Interviewer: What chemical problem does this site on FliE, a flagellar hook-basal body protein from Azospirillum, pose?

Designer: Its helices present a long, largely hydrophobic surface, interrupted by serines and charged side chains. A binder has to cover the greasy stretches while accommodating the polar groups between them. All structures and binding effects discussed here are computed, not measured in a laboratory.

Interviewer: The target sequence is: MSAANGTDAVAASAESDFGGFLDKSISQAVDTLKESERVSLAAVSGKASAQDVVRSVLAAEMTVQSVVAIRDKMVQAYQEIMRIAV

The starting design, a minibinder of 92 residues, is: DDLLKKDIKVIFKNRKKLRIAIIELLEAISTFYSLIQKFPKKEKKDKKDPDKDKKEPIEEIKKAIKKVEKKLKEVKKIWKAIKKRAKALQAA

In silico complex, binder last:
């Protein structure tokens, strides 16, 4: 954690960490799912094996779980807002 | 060739649906995040209707979270179907 420009916007870093995490998660999810789709399509054409399809499904599981984890953090933020708004 | 291709085609179709559902879910989460960022800054207490000021932002946030929950349900359903087919391929 090096502070190259001093301020490094600590508050923006905390908010940016969640926003940046969300943006990165979207890009990674799209890329991973597109690759998995290509493997399935190749298997339909006989260019990939059923084992390749199974492996690509298993590899995508972490992507799906990451998306669910993002929703869990959203619920935590929602609960904090409801506490303040009351 | 026949049974394996059928399962693989089902997986391919559901993966496309999954990608679309995940994109929609993440867009709904992004909308919720934008609403949360706007919520703490309310310097509009000098309105004619102070009771109404707190309800509108909360209702928008509630609406956004319901949309997120709906999209998450779709994602889980599609993912469960994909995993079921992949297990059948693996067990064969």
């Amino acid at each position: 954690m090096s502070a190259a420009n001093g301020t490094d916007a600590v508050a923006a870093s905390a908010e940016s960490d969640f926003g940046g995490f969300l943006d990165k998660s979207i890009s990674q999810a799209v890329d991973t799912l597109k690759e998995s789709e290509r493997v399935s399509l190749a298997a339909v054409s006989g260019k990939a094996s059923a084992q390749d399809v199974v492996r690509s499904v298993l590899a995508a599981e972490m992507t799906v779980q990451s998306v669910v984890a993002i929703r869990d953090k959203m619920v935590q933020a929602y609960q904090e807002i409801m506490r303040i708004a009351v | 060739d026949d049974l394996l291709k059928k399962d693989i085609k089902v997986i391919f179709k559901n993966r496309k649906k999954l990608r679309i559902a995940i994109i929609e879910l993440l867009e709904a989460i992004s909308t919720f995040y934008s609403l949360i960022q706007k919520f703490p800054k309310k310097e509009k207490k000098d309105k004619k209707d102070p009771d109404k000021d707190k309800k509108e932002p909360i209702e928008e946030i509630k609406k956004a979270i319901k949309k997120v929950e709906k999209k998450l349900k779709e994602v889980k359903k599609i993912w469960k179907a994909i995993k079921k087919r992949a297990k059948a391929l693996q067990a064969a």

What comes of mutating the binder with Y33H in helix 1 and W79F in helix 2?

Designer: The pair is predicted to bind better and becomes the working design. H33 keeps the tyrosine's packing on target F18 and G19 but loses its hydrogen bond to the target E15 backbone. F79 covers target V57, A60, E61 and V64, as tryptophan does. Smaller rings evidently suffice, though neither mutation can be credited alone.

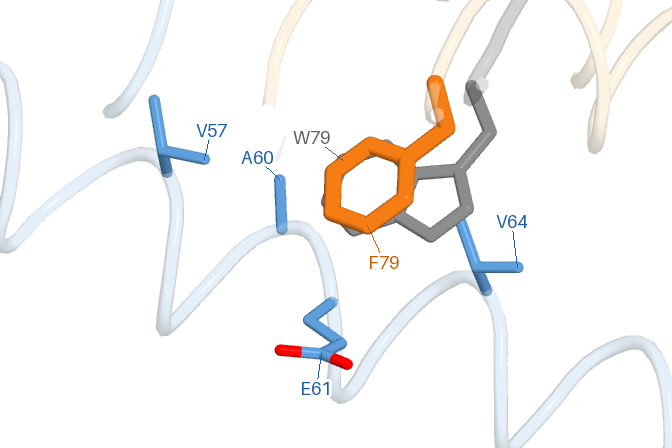
W79F beside target V57, A60, E61 and V64, with the old side chain gray, the new one orange and target residues blue. These views use one predicted model apiece and draw its polar contacts as dashes; the description keeps to bonds found in a majority of the models.

Interviewer: Next, I23V and K62R?

Designer: Computed binding is essentially unchanged, so neither is kept. Position 23 has no steady contact here with either side chain, and R62 gives up the lysine's packing on target Y78, which suggests that contact is dispensable.

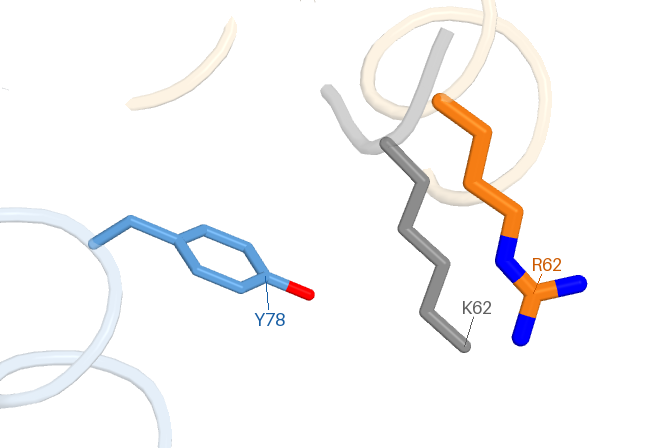
K62R near target Y78.

Interviewer: What about R15L and I36M, both in helix 1?

Designer: Computed binding goes up sharply, and both join the working design. R15 hydrogen-bonds to target S36, S40 and S56, whereas L15 simply packs on target S36 and E37. M36 trades target E15 for Y78 while keeping I81. Avoiding a partly buried charge may outweigh the lost hydrogen bonds, and flexible methionine may fit its hydrophobic patch better.

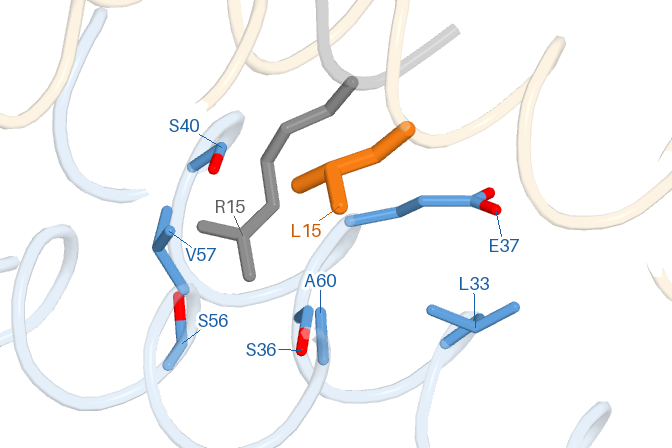
R15L with target S36, E37, S40 and S56.

Interviewer: And I23L with I65M?

Designer: Predicted binding holds level, and the working design stands. Either residue at 23 now touches target V30. In helix 2, M65 adds target V75 to the existing Y78 contact, with no evident benefit.

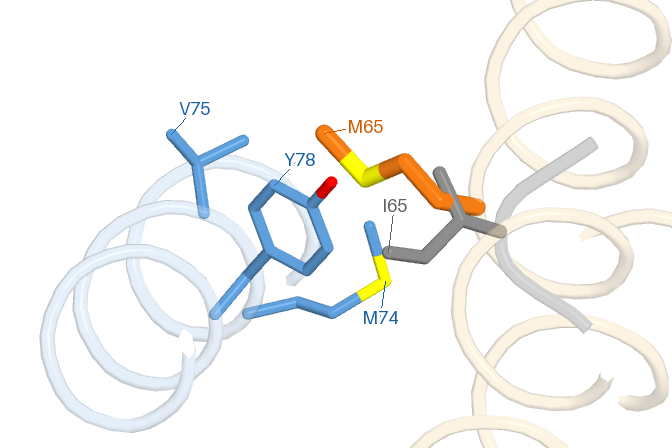
I65M beside target V75 and Y78.

Interviewer: How do I29T and I65V fare?

Designer: They are computed to be unfavorable and are dropped. T29, in helix 1, keeps target L22 and gains F18 but loses I70 and R71. V65 still reaches target Y78 and adds M74. A small polar threonine in hydrophobic surroundings is the likelier cost.

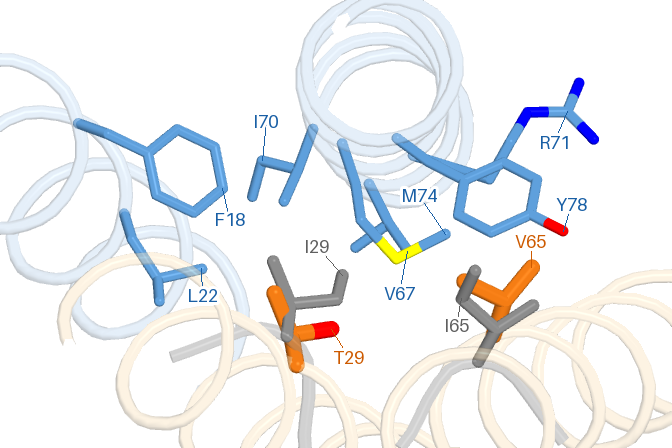
I29T and I65V among target F18, L22, I70, M74 and Y78.

Interviewer: Suppose the step is I29F with E69D?

Designer: That makes no appreciable difference to computed binding, so it is set aside. F29 extends to target V67 and M74, and D69 preserves the salt bridge to target R71. Position 29 seems to accept a larger hydrophobe without rewarding it.

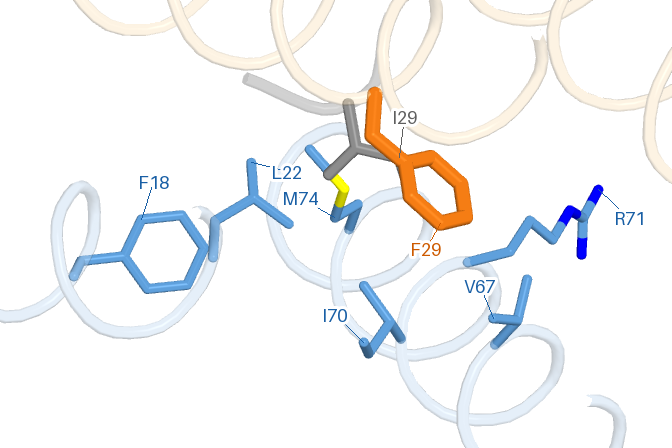
I29F with target L22, V67, I70, R71 and M74.

Interviewer: What happens with L15H and K76W?

Designer: This design is predicted to bind far worse and is discarded. H15 touches target S36 and E37 just as leucine does, while W76, in helix 2, gains packing on target V64 and V68. Binder I8 loses target S40 and V53. A preference for a nonpolar residue at 15 would fit the arginine result too, but the tryptophan may share the blame.

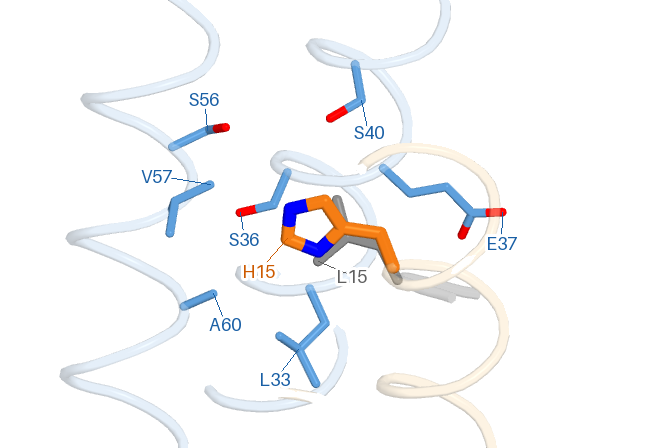
L15H near target S36 and E37.

Interviewer: And E27M together with L72I?

Designer: Computed binding goes down, so both are left behind. E27 only grazes target I26, and M27 has no steady partner. I72 still meets target R71, although binder I29 loses that contact. Isoleucine's branching close to the backbone may suit helix 2 less well, but the contacts explain little.

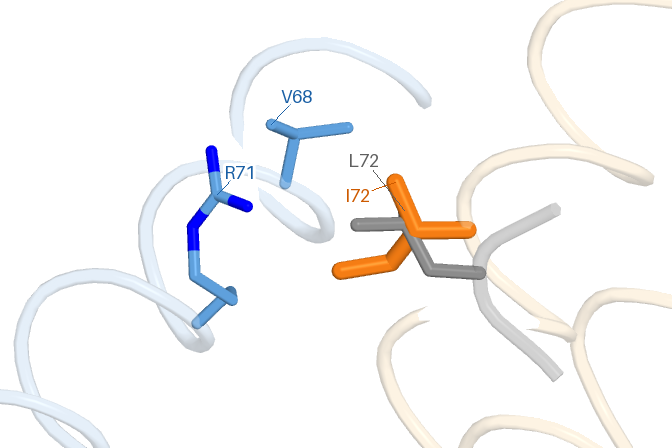
L72I beside target V68 and R71.

Interviewer: What do I11V and F79L do?

Designer: They are computed to be neutral and are not adopted. V11 retains target V53. L79 holds target E61 and V64 but releases V57 and A60, while binder I22 picks up target V64 and V67. Somewhat smaller hydrophobes appear adequate at both positions.

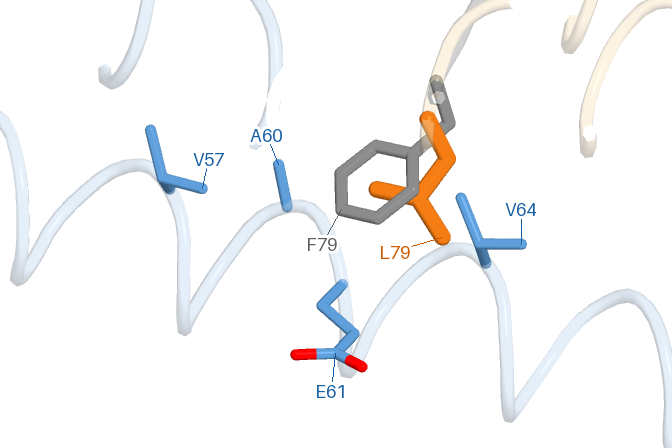
F79L with target V57, A60, E61 and V64.

Interviewer: How about F12T and R19L in helix 1?

Designer: The combination is predicted to bind worse, and the working design stays. T12 hydrogen-bonds to target S40 but loses the ring's packing on E37. L19 keeps only target L33, giving up V30, K34 and the salt bridge to E37. The new hydrogen bonding apparently cannot repay those losses.

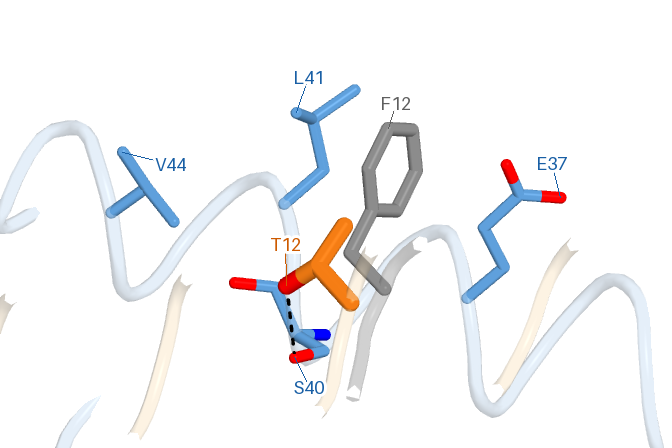
F12T beside target E37, S40 and L41.

Interviewer: What follows from K9E and S30N?

Designer: Computed binding hardly moves, and neither carries forward. Position 9 packs on target V44 with either charge, suggesting that the side chain's hydrocarbon stem makes the contact. N30 sits against target L22 more than serine does, without visible reward.

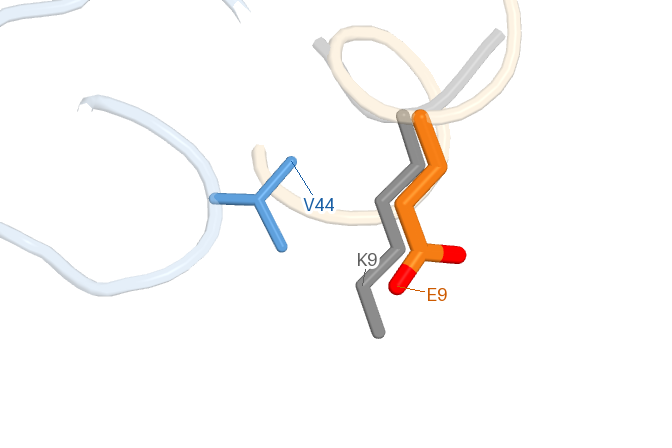
K9E next to target V44.

Interviewer: And S30V with E69D?

Designer: Predicted binding stays about the same, as does the working design. V30 offers target L22 a hydrophobic partner, and D69 again pairs with target R71. Position 30 seems permissive, and either acid serves at 69.

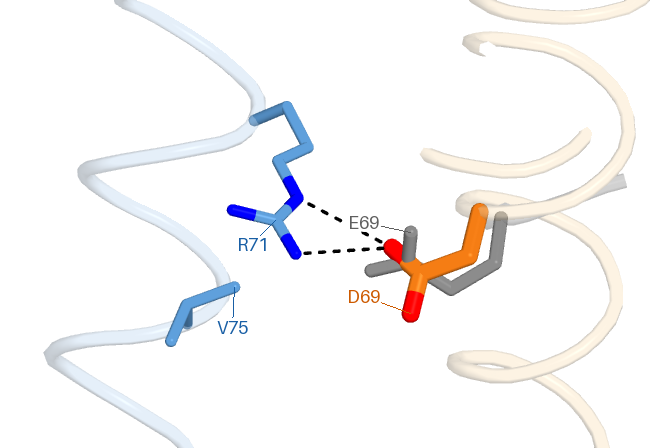
E69D near target R71 and V75.

Interviewer: What is the effect of L26V and M36W?

Designer: They are computed to be strongly unfavorable and are rejected. The shorter V26 keeps target I26 but no longer reaches V67. W36 retains target I81 and swaps Y78 for A77. Contacts with target V53 and V54 also disappear at the far end, so the altered side-chain sizes may shift how the whole binder sits.

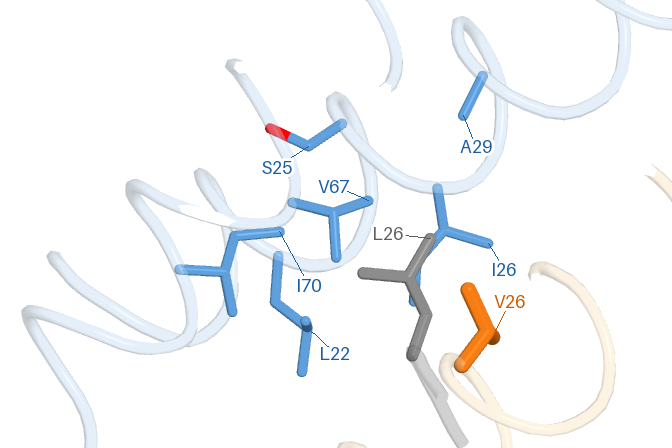
L26V with target I26 and V67.

Interviewer: Then I11K and F12L?

Designer: Computed binding falls steeply, so these are dropped. K11 still touches target V53, but now brings a charge to a hydrophobic spot. L12 keeps target E37 and S40 while losing L41. Either could be costly, and this step cannot separate them.

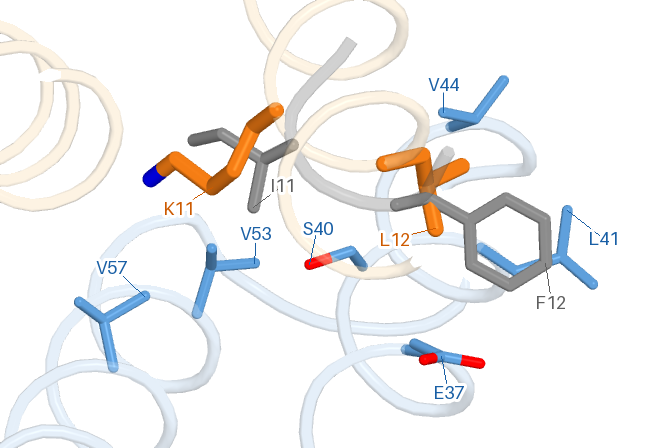
F12L and I11K with target E37, S40, L41 and V53.

Interviewer: Where do I8M and L26W lead?

Designer: To a design predicted to bind worse, which is not kept. M8 holds target A43 and V44 and gains A50, but loses S40 and V53. W26 hydrogen-bonds to the target L22 backbone yet, like valine, misses V67. Leucine may be the right size to span target I26 and V67.

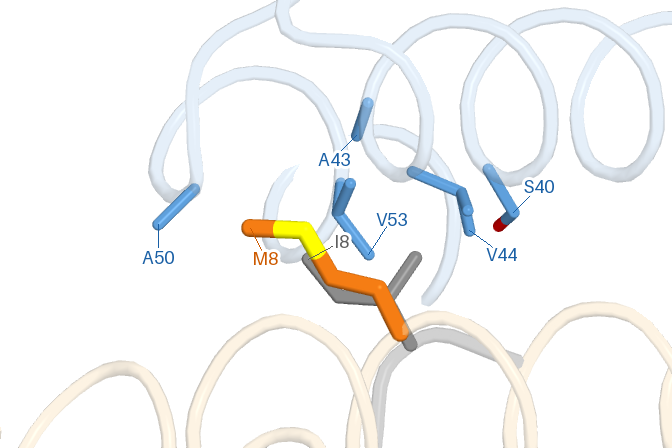
I8M among target S40, A43, V44, A50 and V53.

Interviewer: What about I11F with M36L?

Designer: Computed binding drops a long way, and the working design remains. F11 adds target V57 to V53, while L36 keeps methionine's partners, target Y78 and I81. However, binder I8 loses target V53 and binder F12 loses target S40. The ring at 11 may crowd its neighbors, though a poorer fit at 36 is also possible.

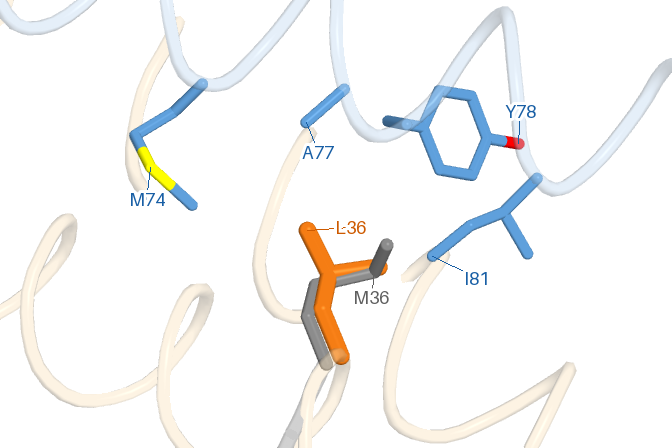
M36L beside target Y78 and I81.

Interviewer: And I22M with K62R?

Designer: The prediction shows no real change in binding, so both are passed over. M22 reaches beyond target L33 to V64 and V67, but binder L18 loses target V64, perhaps a mere exchange. Position 62 only brushes target Y78 either way.

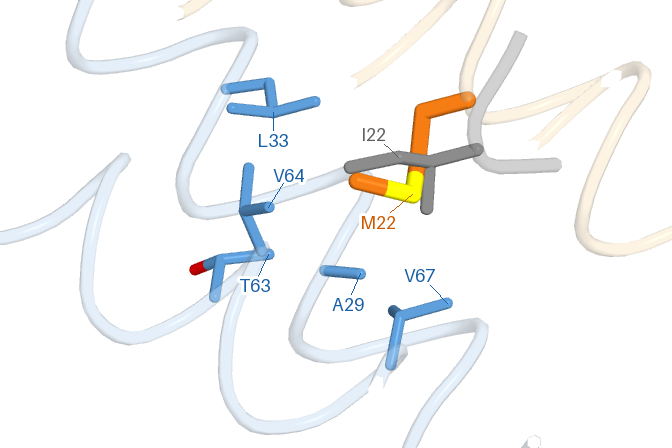
I22M with target L33, V64 and V67.

Interviewer: How do F32L and L72H turn out?

Designer: They are computed to be favorable and enter the working design. L32 keeps target M74 and lets go of Y78, while binder M36 gains target M74 and A77. Removing the ring may let that methionine settle in. H72 packs on target R71 as leucine does, so its contacts leave its contribution unclear.

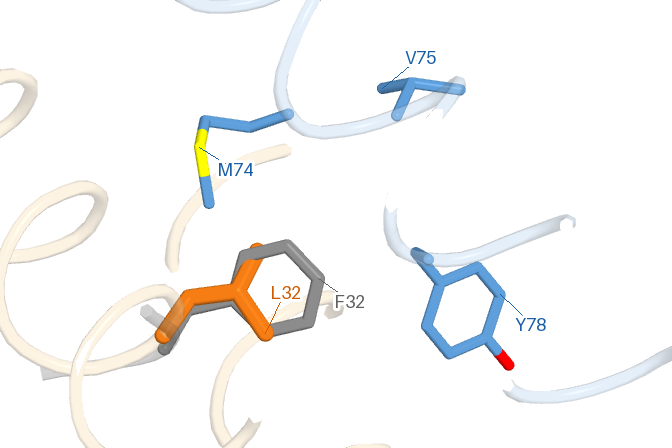
F32L near target M74, V75 and Y78.

Interviewer: What do E43M and F79L bring?

Designer: Computed binding is much the same, and neither is retained. Position 43 lies in the loop, with no steady target contact before or after. L79 again releases target V57 and A60, with no apparent penalty.

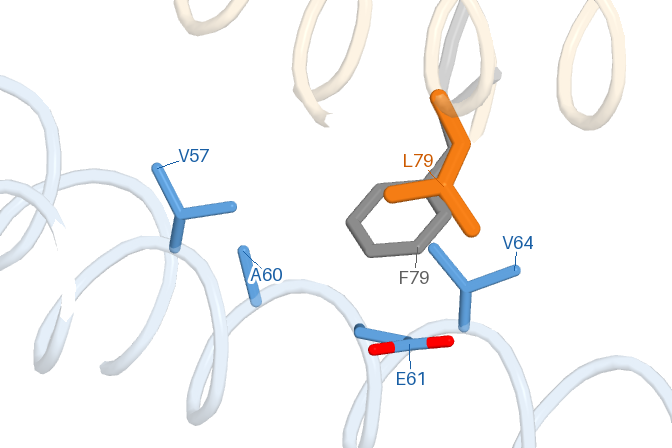
F79L beside target V57, A60, E61 and V64.

Interviewer: Which design comes out best overall?

Designer: The one carrying R15L, F32L, Y33H, I36M, L72H and W79F. It is predicted to bind far better than the start, with a confidently modelled interface. Its sequence is: DDLLKKDIKVIFKNLKKLRIAIIELLEAISTLHSLMQKFPKKEKKDKKDPDKDKKEPIEEIKKAIKKVEKKHKEVKKIFKAIKKRAKALQAA

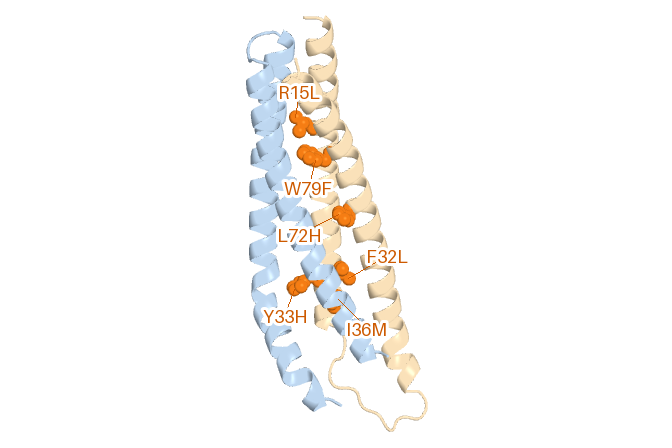
The final complex, with the target pale blue, the binder pale orange and side chains that differ from the start as orange spheres.

Interviewer: So what does this target want from a binder?

Designer: Since the mutations come in pairs, single-position preferences are inferences, but the predictions favor a long, well-fitted hydrophobic face. On binder helix 1, that means isoleucine at 8 and a compact aliphatic residue at 11 against target V53, phenylalanine at 12 over target L41, and leucine at 15 by target S36. Further along come leucine at 26 reaching target V67, a sizeable hydrophobe at 29, leucine at 32, histidine at 33, and methionine at 36 against target M74, A77, Y78 and I81.

On binder helix 2, phenylalanine or leucine at 79 covers target V64, and histidine at 72 lies against target R71. The favored design also keeps salt bridges from binder R19 to target E37 and from binder K83 to target E61.

The predictions argue against charged or polar replacements at binder positions 11, 12, 15 and 29, against bulky rings at 11, 26 and 36, and against shortening 26. Extra contacts or hydrogen bonds alone do not reliably raise computed binding, especially when they come at the expense of existing packing.